Designing a minibinder against prefoldin subunit 6

This site on prefoldin subunit 6, from Pentapetalae, poses a mixed chemical problem. A binder must hydrogen-bond to an exposed strand edge, cover the nonpolar side chains around it, and accommodate both acidic and basic residues on the neighboring helices. Everything said here about structures and binding comes from computed predictions, with nothing measured.

Target sequence: MASSAGLRELQRDLENKANDLSKLQKDISKNHQIRKKYTIQLGENELVLKELDLLNEDANVYKLIGPVLVKQDMAEANANVKKRIEYISAELLL

Starting binder, 73 residues: SPRPLIKRVRLRREGEGYVLAIENVDGDVVEVHVSPERLVYRARFPNGIELIIWYDPETETFTIIERPYRRRR

Structure prediction before any mutation:
Amino acid sequence: MASSAGLRELQRDLENKANDLSKLQKDISKNHQIRKKYTIQLGENELVLKELDLLNEDANVYKLIGPVLVKQDMAEANANVKKRIEYISAELLL
Amino acid sequence: SPRPLIKRVRLRREGEGYVLAIENVDGDVVEVHVSPERLVYRARFPNGIELIIWYDPETETFTIIERPYRRRR
């Protein structure tokens, strides 16, 4: 006859399921926030790519790496933005 | 280009983000406040030069585009 031992086992199972549910809810919330962030960032990177395509000889592109400011080739800047777009797009398709 | 317009950029951390102090050769300084959620920022010097700043969080680097403002103000 199951009595206090059966109740403790059921209570432990309930606690495990509650913990699993809580973890899943946190994962879902985190995923929603990450996807919202990436959606905004994708639009921003696409805008930068459009701006780079409009540049001509009277524009300069620089890269700031720590304290060092370096002149950057427009083709390199374009490639870097395209790689970032590709990365973000892939993350959104999970 | 005929004019190197950016003289110096200073970077400092502020809270969860950064502040870039961008100084031109005329001594004008604009400050750009970068947060972790936004990658693109715009600023403009009084001399008609527009700045577009792109932050790459993977490399923690900034790309700064300087160009003449294309429309009259």

At the start, binder F62, I64 and E66 pair through their backbones with target L64, Y62 and N60, while binder residues 38 to 42 and W54 face the helices. Each variant makes two substitutions in the running best, so its outcome belongs to the pair.

1. What do L11F and T61P do to the starting design? They reduce predicted binding. Binder T61 rests against target K63 and I65, whereas proline only grazes target L64, and binder position 11 remains peripheral. Proline lacks a backbone NH and may distort the pairing strand, which would fit binder R67 and P68 losing contacts farther along it.

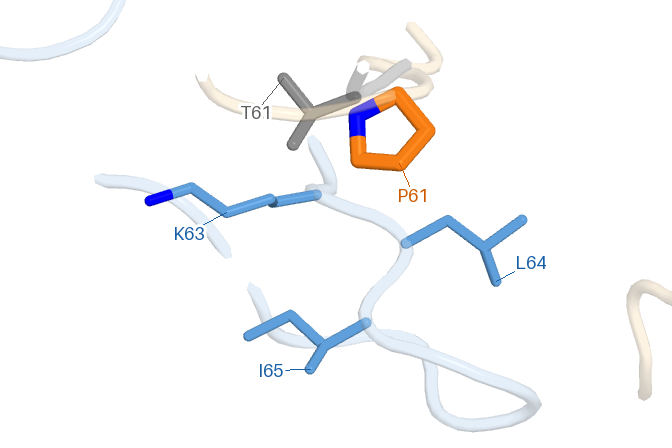
Binder T61P beside target K63, L64 and I65, with the old side chain in gray, the new one in orange and target residues in blue. These views use one predicted model apiece and draw its polar contacts as dashes; only those that persist from model to model count as bonds in the text.

2. How does the binder respond to I65N and R70L? Predicted affinity falls sharply. Originally, binder I65 lies against target L52 and L55, and binder R70 forms a salt bridge with target E51. The variant cannot be placed on the target with confidence, so the loss of these nonpolar and charged matches is only a plausible cause.

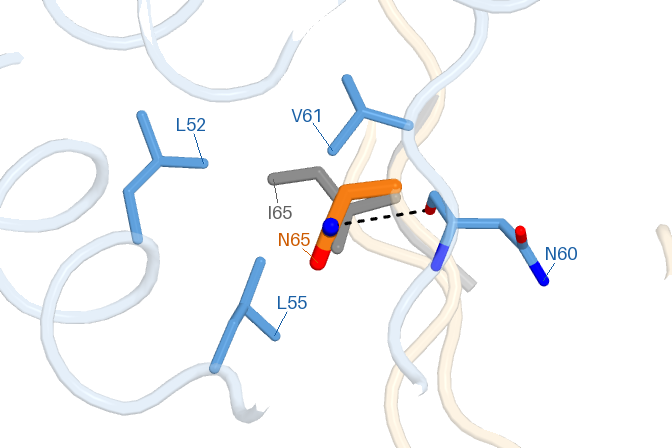
Binder I65N with target L52, L55, N60 and V61.

3. What comes of L20I and E66D? Predicted binding is reduced. Isoleucine at binder position 20 loses leucine's contact with target L64. The shorter D66 still hydrogen-bonds to target N60 and Y62 but no longer packs against the tyrosine, suggesting that shape and reach matter even when chemistry is conserved.

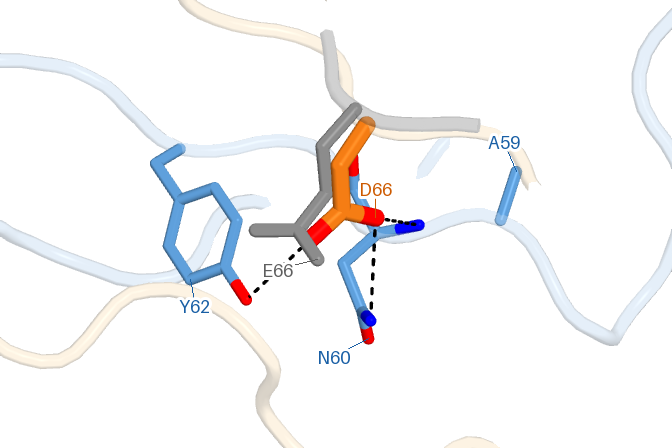
Binder E66D near target A59, N60 and Y62.

4. What happens with E37A and D56R? The pair is predicted to diminish binding. Alanine gives up glancing contacts with target K37, Q41 and E44, while arginine brings a positive charge near target R84, probably causing repulsion. Binder R38 also loses its salt bridge to target E44, and binder W54 its hydrogen bond to target N45.

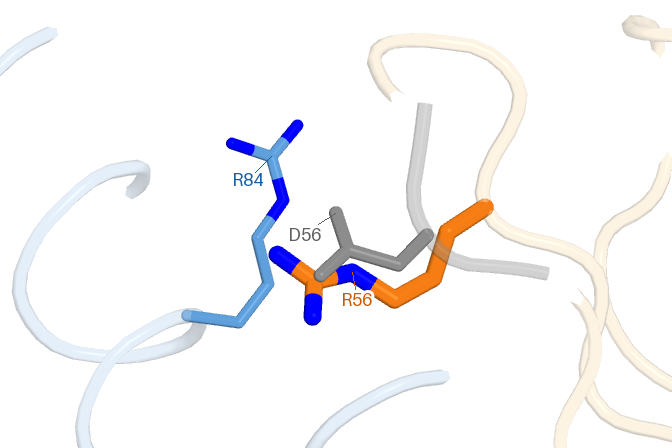
Binder D56R beside target R84.

5. How do E37G and R70I fare? Predicted affinity falls. Glycine, like the glutamate before it, only brushes the target helix around K37 and Q41. The clearer change is at binder position 70, where isoleucine makes no lasting contact to replace the salt bridge with target E51, a likely contributor to the decline.

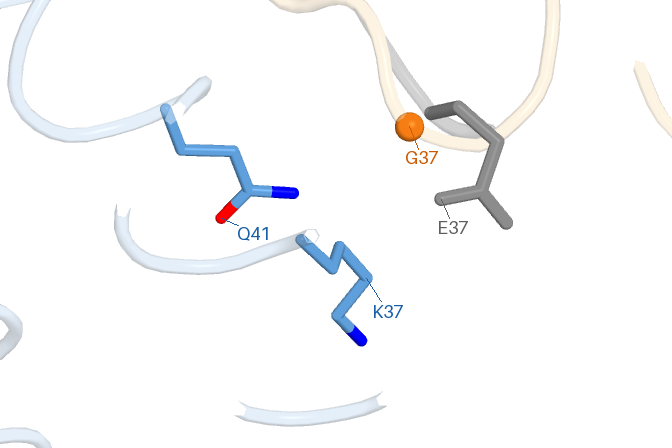
Binder E37G near target K37 and Q41.

6. What is the effect of L39F and V40I? Predicted binding is reduced. Binder I40 meets target E44 and V48 as valine does, and binder F39 stays against target Q41. However, target E44 loses both its hydrogen bond to the backbone at binder position 39 and its salt bridge with binder R38, so the added bulk may displace the loop.

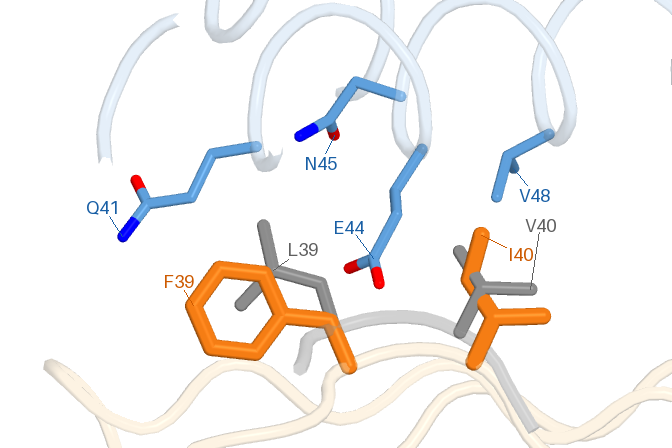
Binder L39F and V40I with target Q41, E44, N45 and V48.

7. Do W54H and E58R make a difference? Predicted binding is essentially unchanged, and the start remains the running best. Histidine keeps the hydrogen bond to target N45 and the contact with V48 but sheds tryptophan's packing against N80, V81 and R84. Binder R58 replaces a salt bridge to target R84 with a nearby like charge. The contacts do not explain why this costs so little.

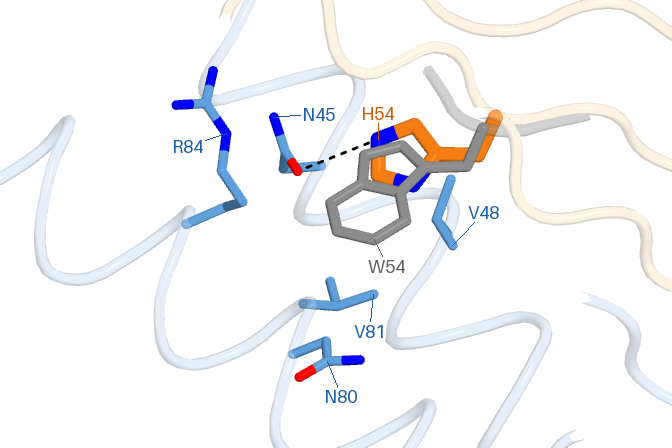
Binder W54H among target N45, V48, N80, V81 and R84.

8. What follows from T61E and E66R? They are predicted to diminish binding greatly. Binder E61 gains a salt bridge with target K63, but R66 keeps only the backbone bond to target N60, losing the packing against N60 and Y62 and the hydrogen bond to Y62. Binder W54 also loses its bond to target N45. Together these losses may outweigh the new charge pair.

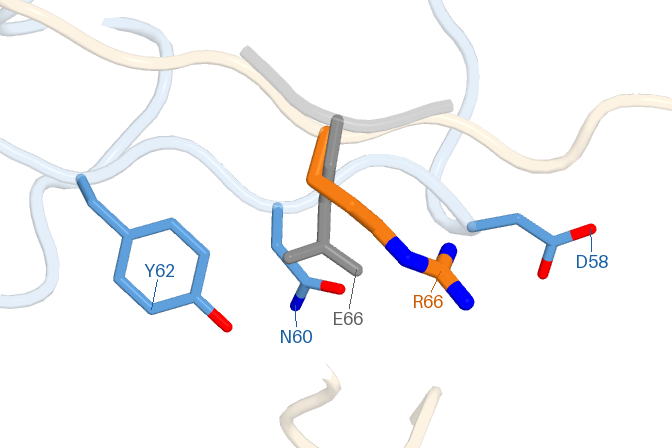
Binder E66R near target D58, N60 and Y62.

9. What about F62Q and I65Y? Predicted affinity falls. Glutamine preserves the backbone pairing and packing with target L64, and tyrosine reaches beyond target L52 and L55 to V61 and A77. Meanwhile, binder W54 stops packing against target N45 and V48, so a larger side chain may gain local contact at the expense of the wider fit.

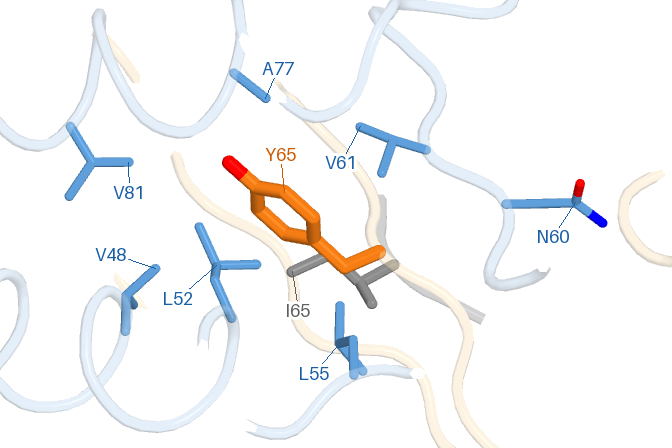
Binder I65Y with target residues including L52, L55, V61 and A77.

10. How does the design take E37Q and I64V? Its predicted binding is reduced. Glutamine loses the acid's faint contacts with the target helix, while valine keeps the backbone bond to target Y62. Binder R38 and T61 stop packing against target E44 and K63, respectively, but these indirect changes offer no clear cause.

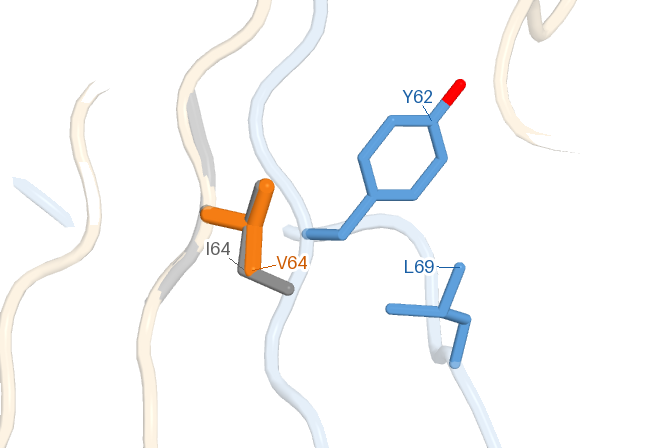
Binder I64V beside target Y62 and L69.

11. What results from V9D and L20Y? Predicted affinity falls steeply. Binder V9 covers target L64 and L69, whereas aspartate merely skims L64, G66 and P67. Binder Y20 still touches target L64. Placing a charge against a nonpolar patch is the likelier problem, although crowding by tyrosine cannot be excluded.

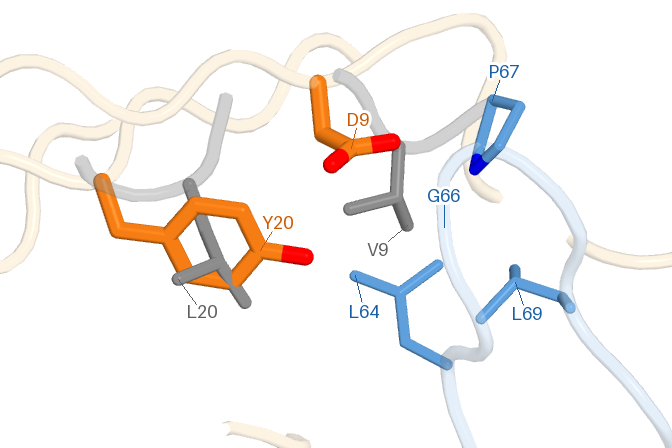
Binder V9D and L20Y with target L64, G66, P67 and L69.

12. What happens with E37D and L39P? Predicted binding is improved, and this variant becomes the running best. Where glutamate only brushes the helix, binder D37 settles against target K37 and makes a backbone hydrogen bond to Q41. Proline loses leucine's backbone bond to target E44 but extends its packing from Q41 to E44 and N45. The pair may seat the loop more snugly.

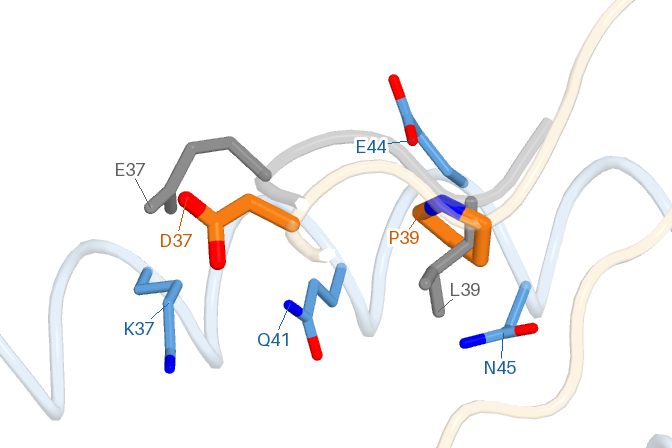
Binder L39P and E37D with target K37, Q41, E44 and N45.

13. How do E58L and E66L affect this running best? They reduce predicted binding. Binder L58 turns a marginal contact with target R84 into packing. Binder L66 retains the backbone pairing and lies against target N60 and Y62, but cannot make side-chain hydrogen bonds to them. Contacts of binder I6 with target Y62 and binder L11 with target L64 also disappear, leaving the cause uncertain.

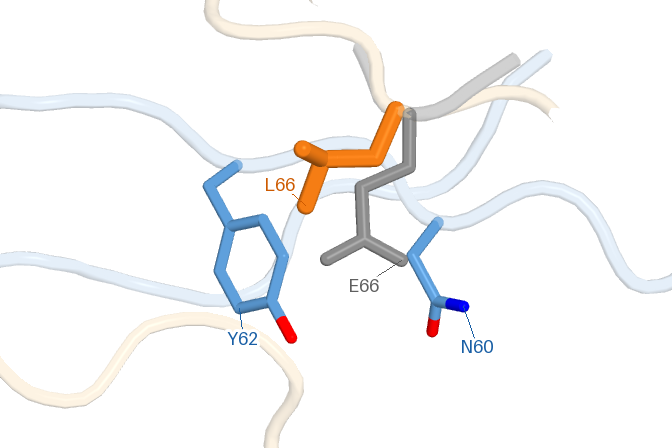
Binder E66L beside target N60 and Y62.

14. What do E58A and E66F do at the same positions? They leave predicted binding about unchanged and are not carried forward. Alanine hardly reaches target R84. Phenylalanine keeps the backbone bond to target N60 and packs against Y62. Glutamate's side-chain hydrogen bonds thus appear dispensable here, perhaps because aromatic packing compensates.

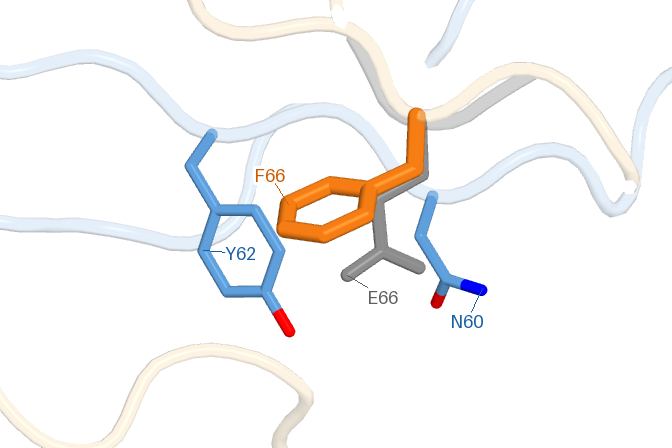
Binder E66F beside target N60 and Y62.

15. What comes of P39D and E58R? The pair is predicted to boost binding and joins D37 in the running best. Binder D39 keeps proline's contact with target Q41, restores the backbone bond to E44, hydrogen-bonds to N45 and forms a salt bridge with R84. Binder R58 has no stable target contact, so aspartate's polar network is the likelier explanation, though it is not tested alone.

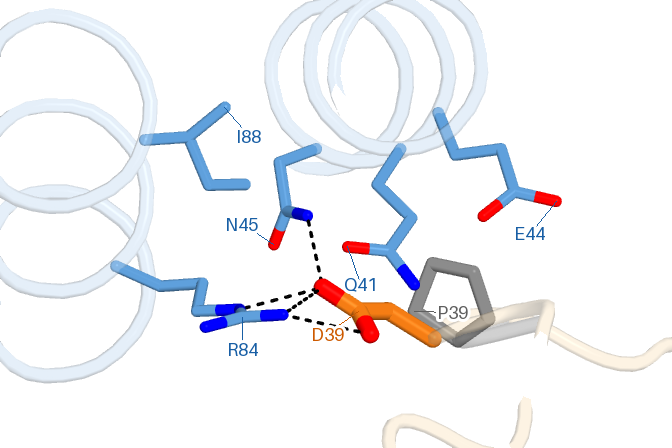
Binder P39D among target Q41, E44, N45, R84 and I88.

16. How do S1E and I52K fare? Predicted affinity falls. The binder's first residue loses a fleeting contact with target D58. Lysine keeps isoleucine's packing against target E51 and adds a salt bridge, but binder R42 loses its own bridge to that acid, suggesting competition for one partner. Binder R58 also comes close to the like charge of target K83.

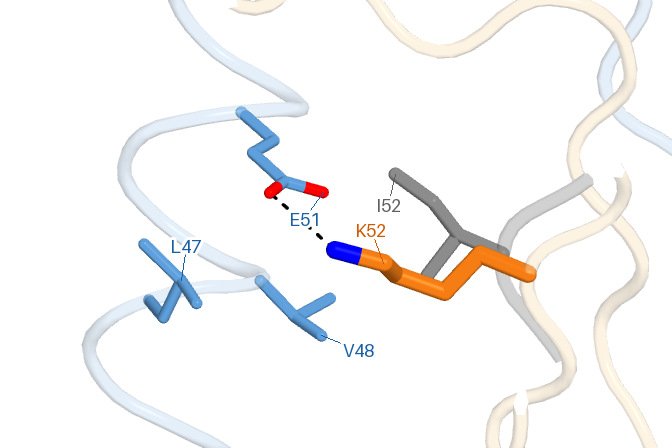
Binder I52K near target L47, V48 and E51.

17. What is the effect of I6G and W54Q? Predicted binding is roughly unchanged, so the running best stands. Glycine abandons target Y62 and L69, though binder L5 now covers Y62 and may compensate. Glutamine loses tryptophan's packing against target N80, V81 and R84 but, like histidine earlier, preserves the hydrogen bond to N45.

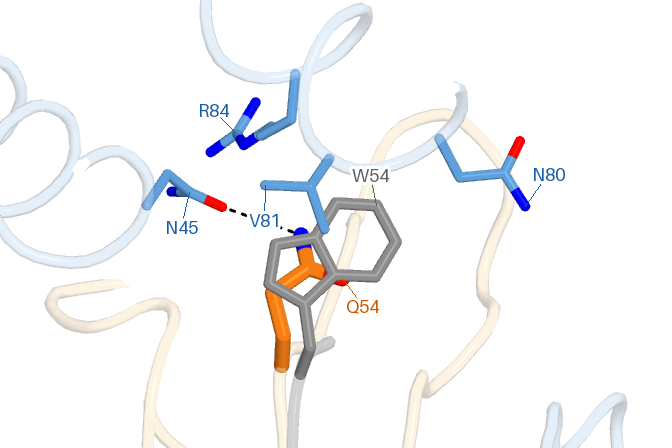
Binder W54Q with target N45, N80, V81 and R84.

18. What follows from D37E and R67E? Predicted affinity holds about level, and neither substitution is kept. Either acid at binder position 37 makes the backbone bond to target Q41, and binder position 67 touches target L55 with either charge. Neither contact is a charge pair, which may explain the tolerance.

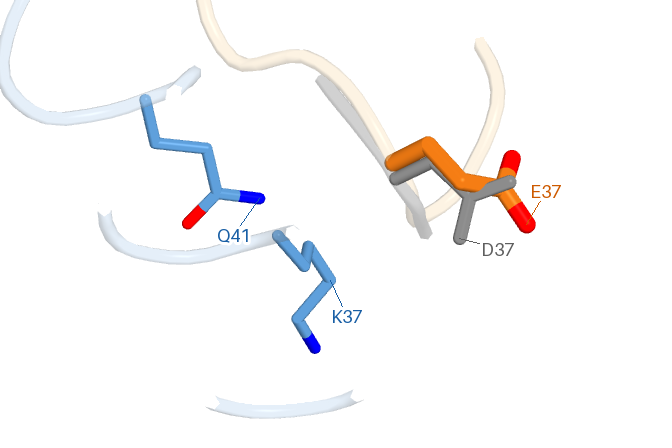
Binder D37E near target K37 and Q41.

The overall best is variant 15, which differs from the start by E37D, L39D and E58R. Its predicted binding is greatly improved over the starting design, and its interface is modelled with confidence.

Final sequence: SPRPLIKRVRLRREGEGYVLAIENVDGDVVEVHVSPDRDVYRARFPNGIELIIWYDPRTETFTIIERPYRRRR

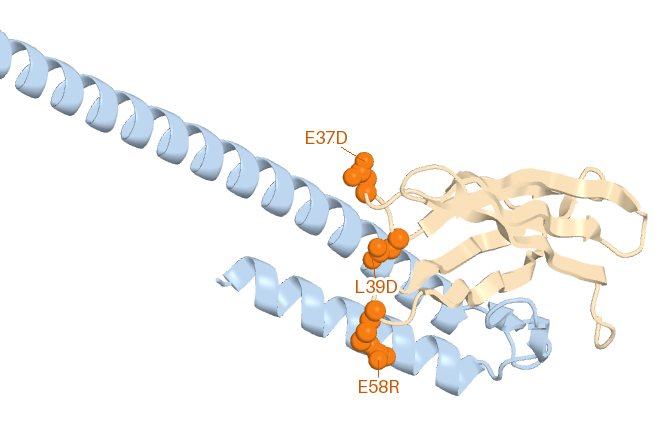
The final complex, with the target in pale blue, the binder in pale orange and the side chains that differ from the start as orange spheres.

What does this target want from a binder? The predictions favor a strand whose positions 62, 64 and 66 pair with target L64, Y62 and N60, flanked by nonpolar side chains: binder V9 against target L64 and L69, and binder I65 against target L52 and V61. Glutamate suits binder position 66, and phenylalanine is tolerated alongside E58A.

Along the helices, they favor aspartate at binder position 39, which links target Q41, E44, N45 and R84, and an acid at position 37. Binder R38 and R42 supply positive partners for target E44 and E51. At binder position 54, a hydrogen bond to target N45 appears more important than a large ring.

With the caution that every substitution has a partner in its variant, the predictions argue against aspartate at binder position 9, extra bulk at 39 and 40, lysine at 52 and arginine at 56. In and beyond the pairing strand, they disfavor proline or glutamate at 61, asparagine or tyrosine at 65, aspartate, leucine or arginine at 66, and leucine or isoleucine in place of R70.